# Side-chain substitutions in a nanobody against ribosomal protein uL29c

The site on large ribosomal subunit protein uL29c posed a problem of mixed chemistry. Its largely helical surface set hydrophobic and aromatic side chains among lysines, arginines and a few acids, so a binder had to cover oily patches while accommodating the charges beside them. The binder was a nanobody (VHH), and each variant was compared with the running best. All structures and outcomes were computed, with nothing measured in a laboratory.

Target sequence: MALPDIKEVRNLSLAEIQNEIVLIKRQLFDLQFKKATKQNVKTHLFKHTRHRLAQLKFVQHEYQINKLN

Starting nanobody sequence: QVQLQESGGGLVQAGGSLRLSCAASGSISSIDATGWYRQAPGKQRELVAAIFRLGETEYANSVKGRFTISRDNAANTVYLQMNSLKPEDTAVYYCNVGIIRPDLDIDFYWGQGTQVTVSS

Predicted complex (target, then binder):
Amino acid sequence: MALPDIKEVRNLSLAEIQNEIVLIKRQLFDLQFKKATKQNVKTHLFKHTRHRLAQLKFVQHEYQINKLN
Amino acid sequence: QVQLQESGGGLVQAGGSLRLSCAASGSISSIDATGWYRQAPGKQRELVAAIFRLGETEYANSVKGRFTISRDNAANTVYLQMNSLKPEDTAVYYCNVGIIRPDLDIDFYWGQGTQVTVSS
């Protein structure tokens, strides 16, 4: 089981990154709700999905940094 | 609230080494992403190295093989080991830390910067 690769995110356009963030946030919200109501949630799925969100937001943040230049 | 303390910068001769530290303090649940950026006068900020929550690292091509990012999770500290320094590495180096909030947005925090000057 391979960790998500940041290079995959860097191949995405800003629009694609924004769309992926929406999808990942929905997945994380659902996982957080299941965890809070003690439903069956696999711990590594939560960690991997959160890792992907961090990757997406990090690259999105770089677009914002470069835009201000 | 999160505060970052950068240290380890200074003046060094070409070929030398420096180790930058970025210590995070405050209300920290976990660090999801850390980046070291640098900015030389008159140039755009550029990413030098990043490390993510699960251990993935990334480096700019200009520093691969010379710089190493690492972390000490117990100390909430990220390091940048810089070897074989060149005059073109001269810049202010900034630590950038990303933390995902419960509402699933991310907060990015910046250090004040530390000057690295490499003389020929």
């Amino acid at each position: 089981m391979a960790l998500p690769d940041i290079k995959e995110v860097r191949n995405l356009s800003l629009a694609e990154i924004q769309n992926e963030i929406v999808l990942i946030k929905r997945q994380l919200f659902d996982l957080q709700f299941k965890k809070a109501t003690k439903q069956n949630v696999k711990t590594h799925l939560f960690k991997h999905t959160r890792h992907r969100l961090a990757q997406l937001k990090f690259v999105q943040h770089e677009y914002q940094i470069n835009k201000l230049n | 609230q999160v505060q970052l303390q950068e240290s380890g910068g200074g003046l060094v001769q070409a070929g030398g080494s420096l180790r930058l530290s970025c210590a995070a303090s405050g209300s920290i649940s976990s660090i999801d992403a850390t980046g070291w950026y640098r900015q030389a006068p008159g140039k755009q900020r550029e990413l030098v190295a990043a490390i993510f929550r699960l251990g993935e690292t990334e480096y700019a091509n200009s520093v691969k093989g010379r710089f190493t990012i690492s972390r000490d999770n117990a100390a909430n500290t990220v390091y940048l080991q810089m070897n074989s320094l060149k005059p073109e590495d001269t810049a202010v180096y900034y630590c950038n830390v990303g933390i995902i909030r419960p509402d699933l947005d991310i907060d990015f925090y910046w250090g004040q910067g530390t000057q690295v000057t490499v003389s020929s």

Residues are numbered sequentially along each chain, without an antibody numbering scheme.

1. T34I altered a CDR1 threonine that only grazed target Phe58. The substitution was predicted to improve binding and was carried forward. Isoleucine made no more contact than threonine had, while binder Arg53 lost its packing on target Arg50 and binder Leu54 left target Leu3. These contacts did not explain the gain, which may have arisen within the nanobody itself.

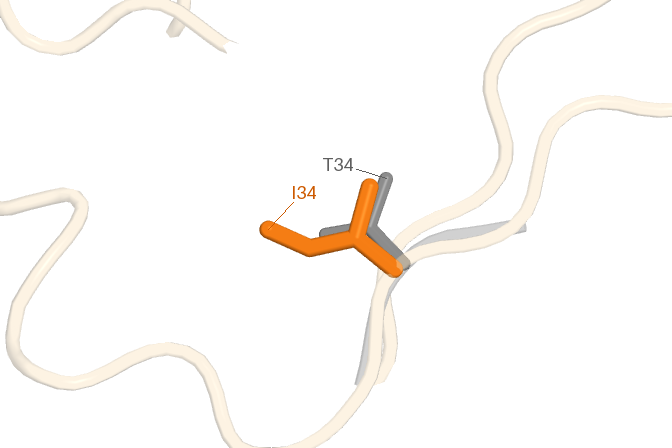
T34I, with no target residue near enough to draw; close-ups show the old side chain in gray, the new one in orange and target residues in blue. Here and below, any dashes link polar atoms that lie close in one sampled model; some don't hold up in repeat predictions, and the text doesn't count them.

2. E58K reversed the charge of a CDR2 glutamate that lay against target Ile6 and Arg10 and formed a salt bridge with the arginine. The variant scored far below the running best. No reliable bound arrangement emerged, probably because an attraction to Arg10 had become a repulsion.

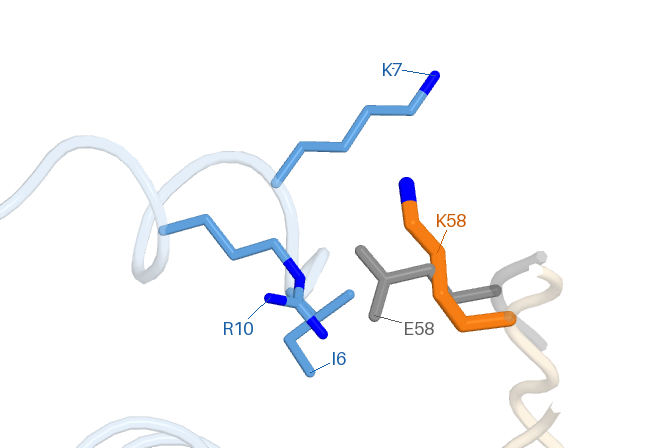
E58K, shown with target Ile6, Lys7 and Arg10.

3. L104V shortened a CDR3 leucine that rested on target Lys25, Leu28 and Phe29. This was predicted to impair binding. Valine kept Lys25 and Leu28 but no longer reached Phe29, and binder Ile100 lost target Ala54. A new salt bridge from binder Asp105 to target Lys57 apparently did not make up for the poorer hydrophobic coverage.

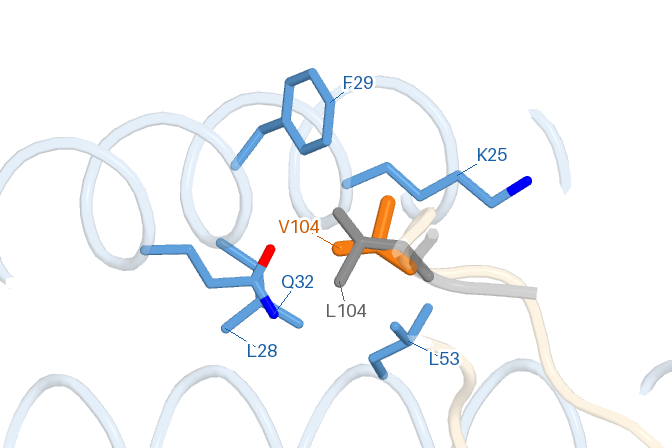
L104V among target Lys25, Leu28, Phe29, Gln32 and Leu53.

4. L104W replaced the same leucine, on target Lys25, Leu28 and Phe29, with tryptophan. The variant was predicted to bind more tightly and became the running best. Tryptophan retained those partners, added target Phe46 and Leu53, and both packed against and hydrogen-bonded to target Gln32. The indole probably suited this patch because it combines a broad nonpolar face with a hydrogen-bond donor.

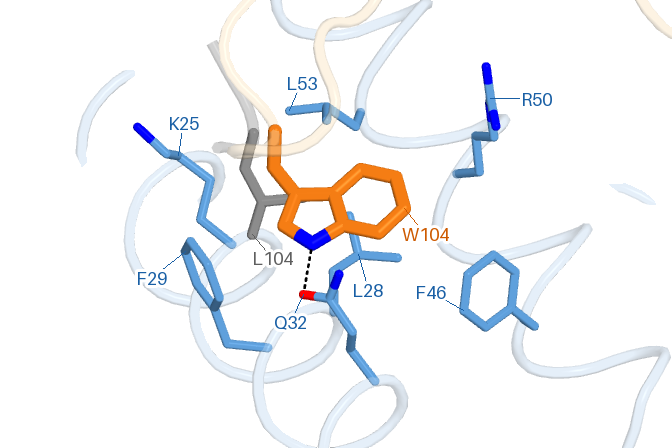
L104W among target Lys25, Leu28, Phe29, Gln32, Phe46, Arg50 and Leu53.

5. L54S put a small polar residue in place of a CDR2 leucine that touched target Leu3, Lys47 and His51. Predicted binding was essentially unchanged, and leucine was retained. Serine gave up Leu3 and Lys47 but stayed against His51 and hydrogen-bonded to it. The new bond may have offset the lost packing, or that packing may have contributed little.

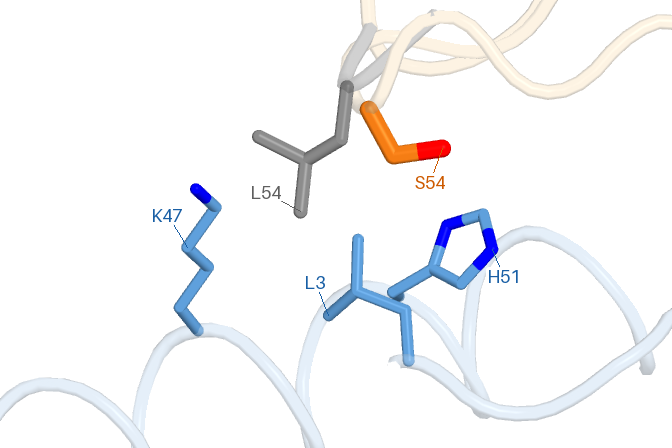
L54S beside target Leu3, Lys47 and His51.

6. E58K was tested again, now with Trp104 present. Binder Glu58 still contacted target Ile6 and formed its salt bridge with target Arg10, but also lay near the like charge of target Glu62. The substitution was predicted to impair binding severely. Lysine sat close to Arg10, and framework packing was lost between binder Tyr37 and target Phe58 and Glu62, and between binder Arg45 and target Ile65. Pairing with Arg10 seemed to matter much more than relieving any repulsion from Glu62.

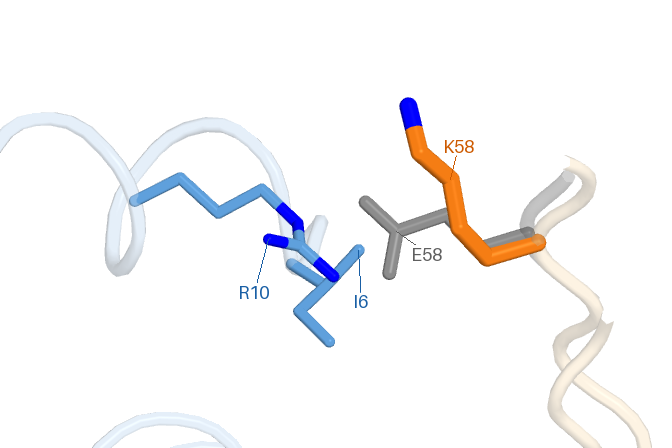
E58K next to target Ile6 and Arg10.

7. F52R exchanged a CDR2 phenylalanine that was nestled among target Ile6, His51, Ala54, Gln55 and Phe58. The variant was predicted to bind far more weakly. It could not be placed on the target with confidence. Arginine presumably failed to reproduce the ring's close fit, and its charge would have been costly to bury in a largely nonpolar hollow.

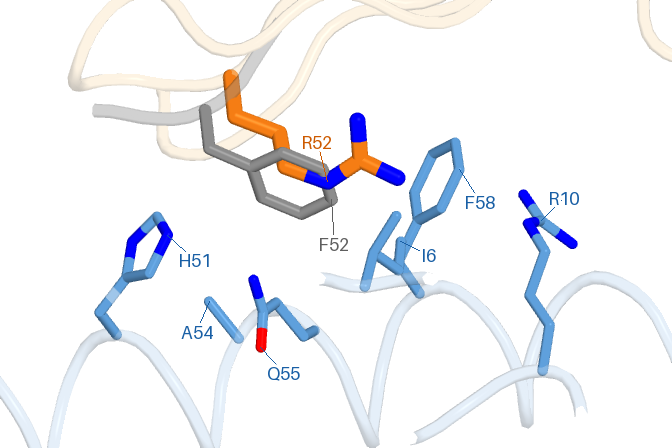
F52R, with target Ile6, Arg10, His51, Ala54, Gln55 and Phe58.

8. L54P introduced proline where binder Leu54 met target Leu3, Lys47 and His51. The result scored far below the running best, and no dependable complex was obtained. Since serine had been tolerated, losing the leucine side chain was an unlikely cause. Proline restricts backbone angles and lacks an amide hydrogen, so it may have distorted the CDR2 loop.

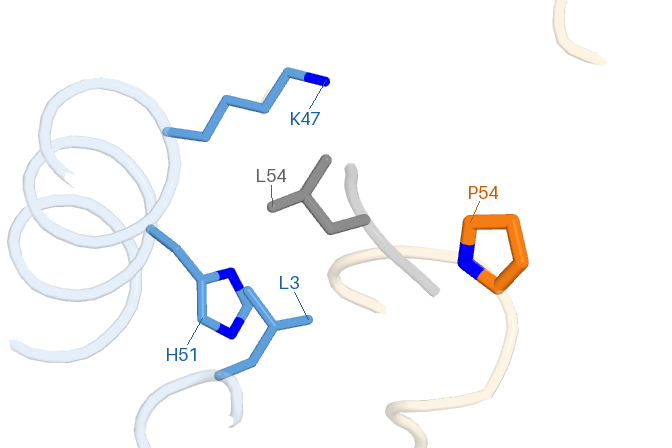
L54P overlaid on the earlier design's pose, near target Leu3, Lys47 and His51.

9. I100L moved the branch point of a CDR3 side chain that lay on target Leu53 and Ala54. Binding was predicted to improve, and the substitution joined T34I and L104W in the running best. Leucine rested on target Arg50 instead. Binder Arg53 regained its packing on Arg50 and binder Ile106 reached Ala54, while binder Trp104 lost target Lys25 and Leu53. The new shape may have let CDR3 settle more favorably, but no single contact accounted for the gain.

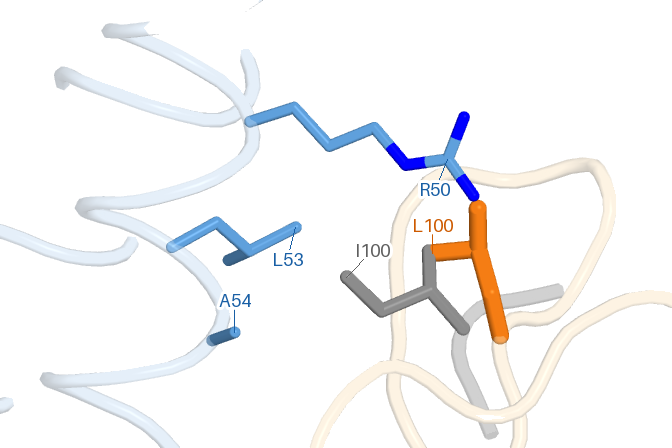
I100L beside target Arg50, Leu53 and Ala54.

10. L54S was repeated with Leu100 in place, again removing a leucine that contacted target Leu3, Lys47 and His51. The variant scored about level with the running best and was not adopted. Serine once more touched and hydrogen-bonded to His51, while a few packing contacts shifted elsewhere. Similar results in two backgrounds suggested that this position did not need a large hydrophobic group.

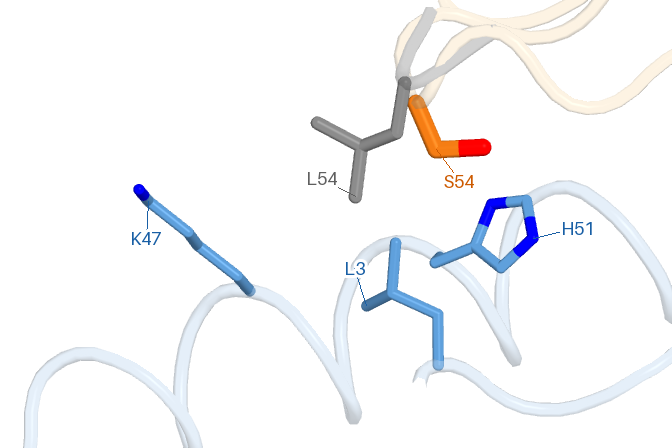
L54S in the Leu100 background, with target Leu3, Lys47 and His51.

11. S30E placed an acid in CDR1, where serine had hydrogen-bonded to target Arg50. Binding was predicted to be much weaker. Glutamate nevertheless formed a salt bridge with Arg50, so the contacts did not explain the loss. Binder Asp32 already paired with that arginine, and a second carboxylate may have added crowding and a desolvation cost for little return.

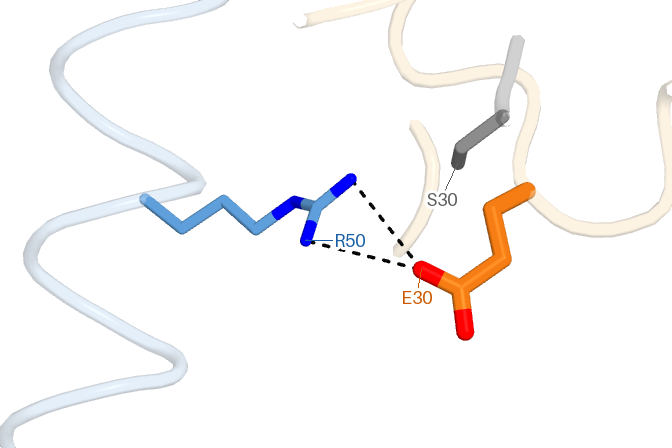
S30E next to target Arg50.

12. F108Y added a hydroxyl to a CDR3 ring that lay against target Lys57, Phe58 and His61. The variant scored below the running best. Tyrosine kept His61 but exchanged the other packing for hydrogen bonds to the backbone of Lys57 and Phe58, and neighboring contacts rearranged. Helical backbone groups are usually hydrogen-bonded already, so the new bonds were probably a poor trade for nonpolar contact.

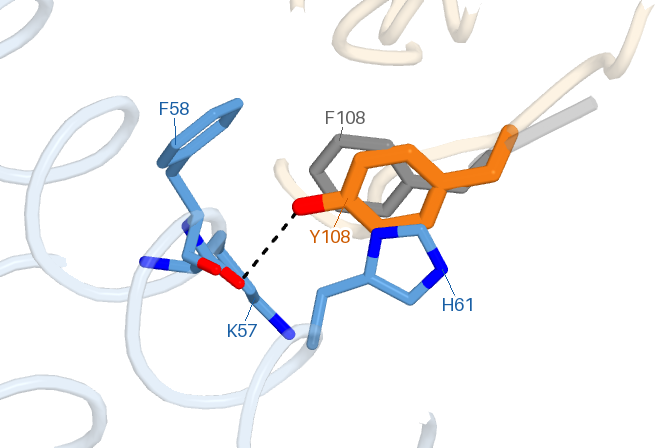
F108Y against target Lys57, Phe58 and His61.

13. E56D removed one methylene from a CDR2 glutamate. Although near the like charge of target Asp5, it had packed on target Ile6 and His51 and hydrogen-bonded to His51, target Gln55 and the Ile6 backbone. The substitution was predicted to impair binding greatly. Aspartate kept only the interactions with His51. Because the charge was conserved, the likely cause was insufficient reach to Ile6 and Gln55.

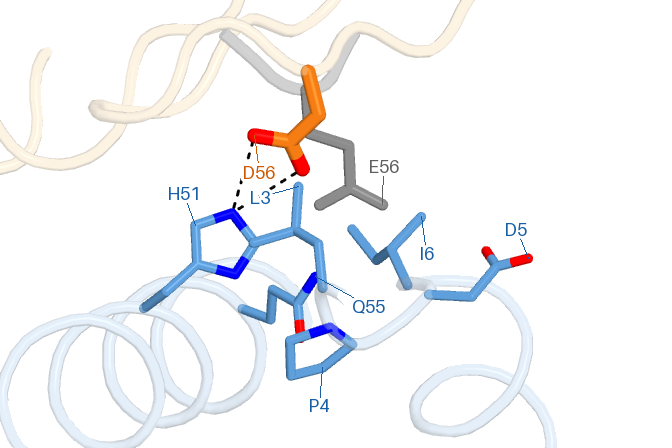
E56D among target Leu3, Pro4, Asp5, Ile6, His51 and Gln55.

14. W104M replaced the binder's tryptophan, which by then covered target Leu28, Phe29, Gln32, Phe46 and Arg50 and hydrogen-bonded to Gln32. The variant was predicted to bind more weakly. Methionine touched only Leu28 and Gln32 and made no hydrogen bond. Together with the valine and leucine results, this suggested that hydrophobicity alone could not match the indole's breadth and polar contact.

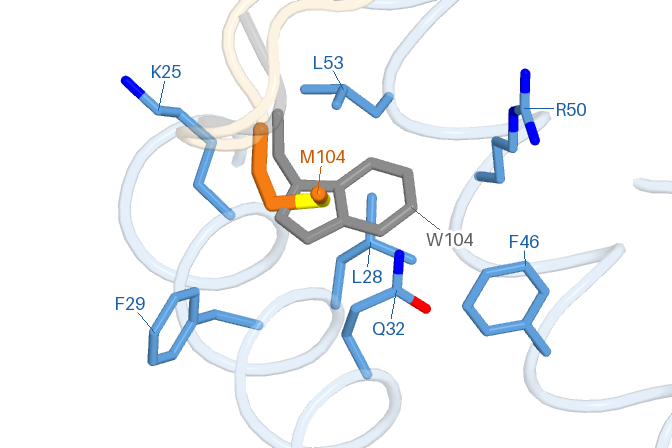
W104M, with target Lys25, Leu28, Phe29, Gln32, Phe46, Arg50 and Leu53.

15. F108L put an aliphatic side chain in place of the binder's ring on target Lys57, Phe58 and His61. The variant fell far below the running best, and its position on the target was left uncertain. Tyrosine had cost less, which suggested that a flat aromatic face was important here, preferably one without a hydroxyl.

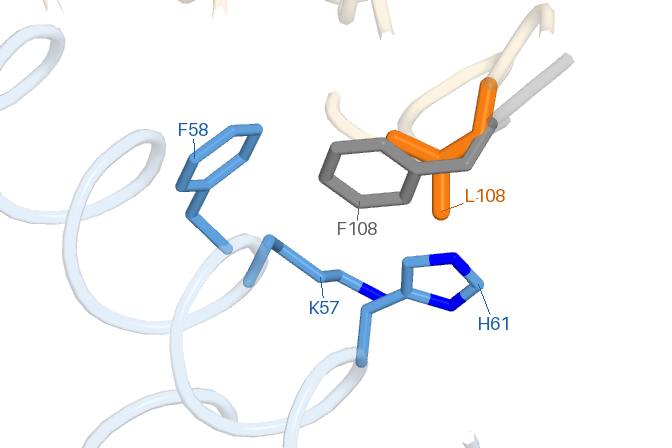
L108 from F108L beside target Lys57, Phe58 and His61.

16. A33K lengthened and charged a CDR1 alanine that sat against target Phe58. This was predicted to impair binding severely. No credible bound pose was found. A methyl group had been enough to reach the target's ring, so there was probably little room for lysine and little water to solvate its charge.

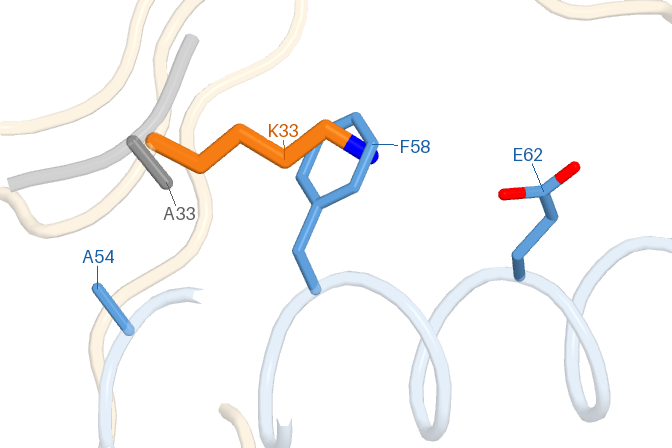
A33K overlaid on the earlier design's pose, near target Ala54, Phe58 and Glu62.

17. G35N added a side chain to a CDR1 glycine that made only marginal contact with target Phe58. The variant was predicted to bind far more weakly and gave no trustworthy complex. Asparagine may have crowded Phe58 or disturbed the nanobody's own packing, although without a pose these explanations could not be separated.

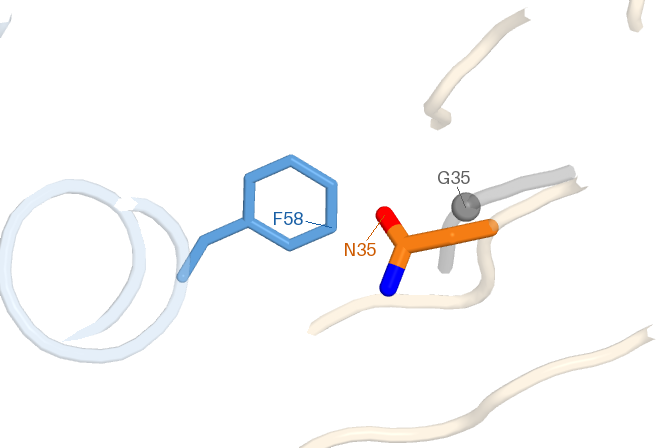
G35N overlaid on the earlier design's pose, beside target Phe58.

The best design overall was T34I+L104W+I100L. It scored far above the starting nanobody, and its interface was predicted with confidence.

Final nanobody sequence: QVQLQESGGGLVQAGGSLRLSCAASGSISSIDAIGWYRQAPGKQRELVAAIFRLGETEYANSVKGRFTISRDNAANTVYLQMNSLKPEDTAVYYCNVGILRPDWDIDFYWGQGTQVTVSS

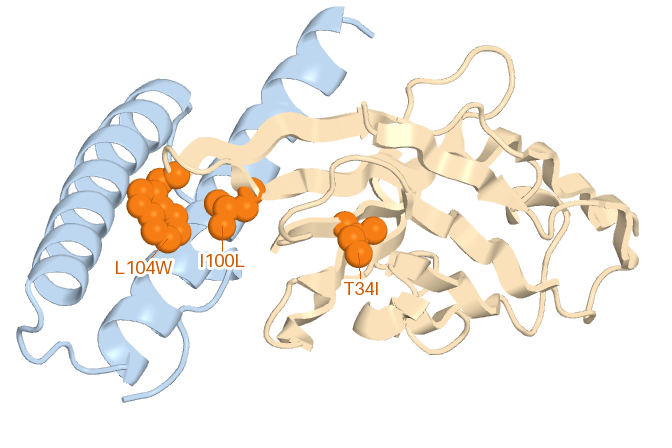
The whole final complex, with the target in pale blue, the binder in pale orange and the side chains changed by T34I+L104W+I100L as orange spheres.

For this target, the predictions favored three aromatic anchors on the binder: Phe52 between target Ile6, His51 and Phe58; Trp104 across target Leu28, Phe29 and Phe46, with a hydrogen bond to Gln32; and Phe108 against target Lys57, Phe58 and His61. They also favored two precisely placed acids, binder Glu58 to pair with target Arg10 and binder Glu56 to reach target Gln55 and the Ile6 backbone. Binder Ile34 and Leu100 were preferred for less evident reasons, while position 54 accepted leucine or serine.

The predictions argued against positive charge at binder positions 52 and 58, smaller side chains at 56, 104 and 108, a hydroxyl on the ring at 108, proline at 54 and glutamate at 30. Beside target Phe58, they favored keeping binder Ala33 and Gly35 small and uncharged.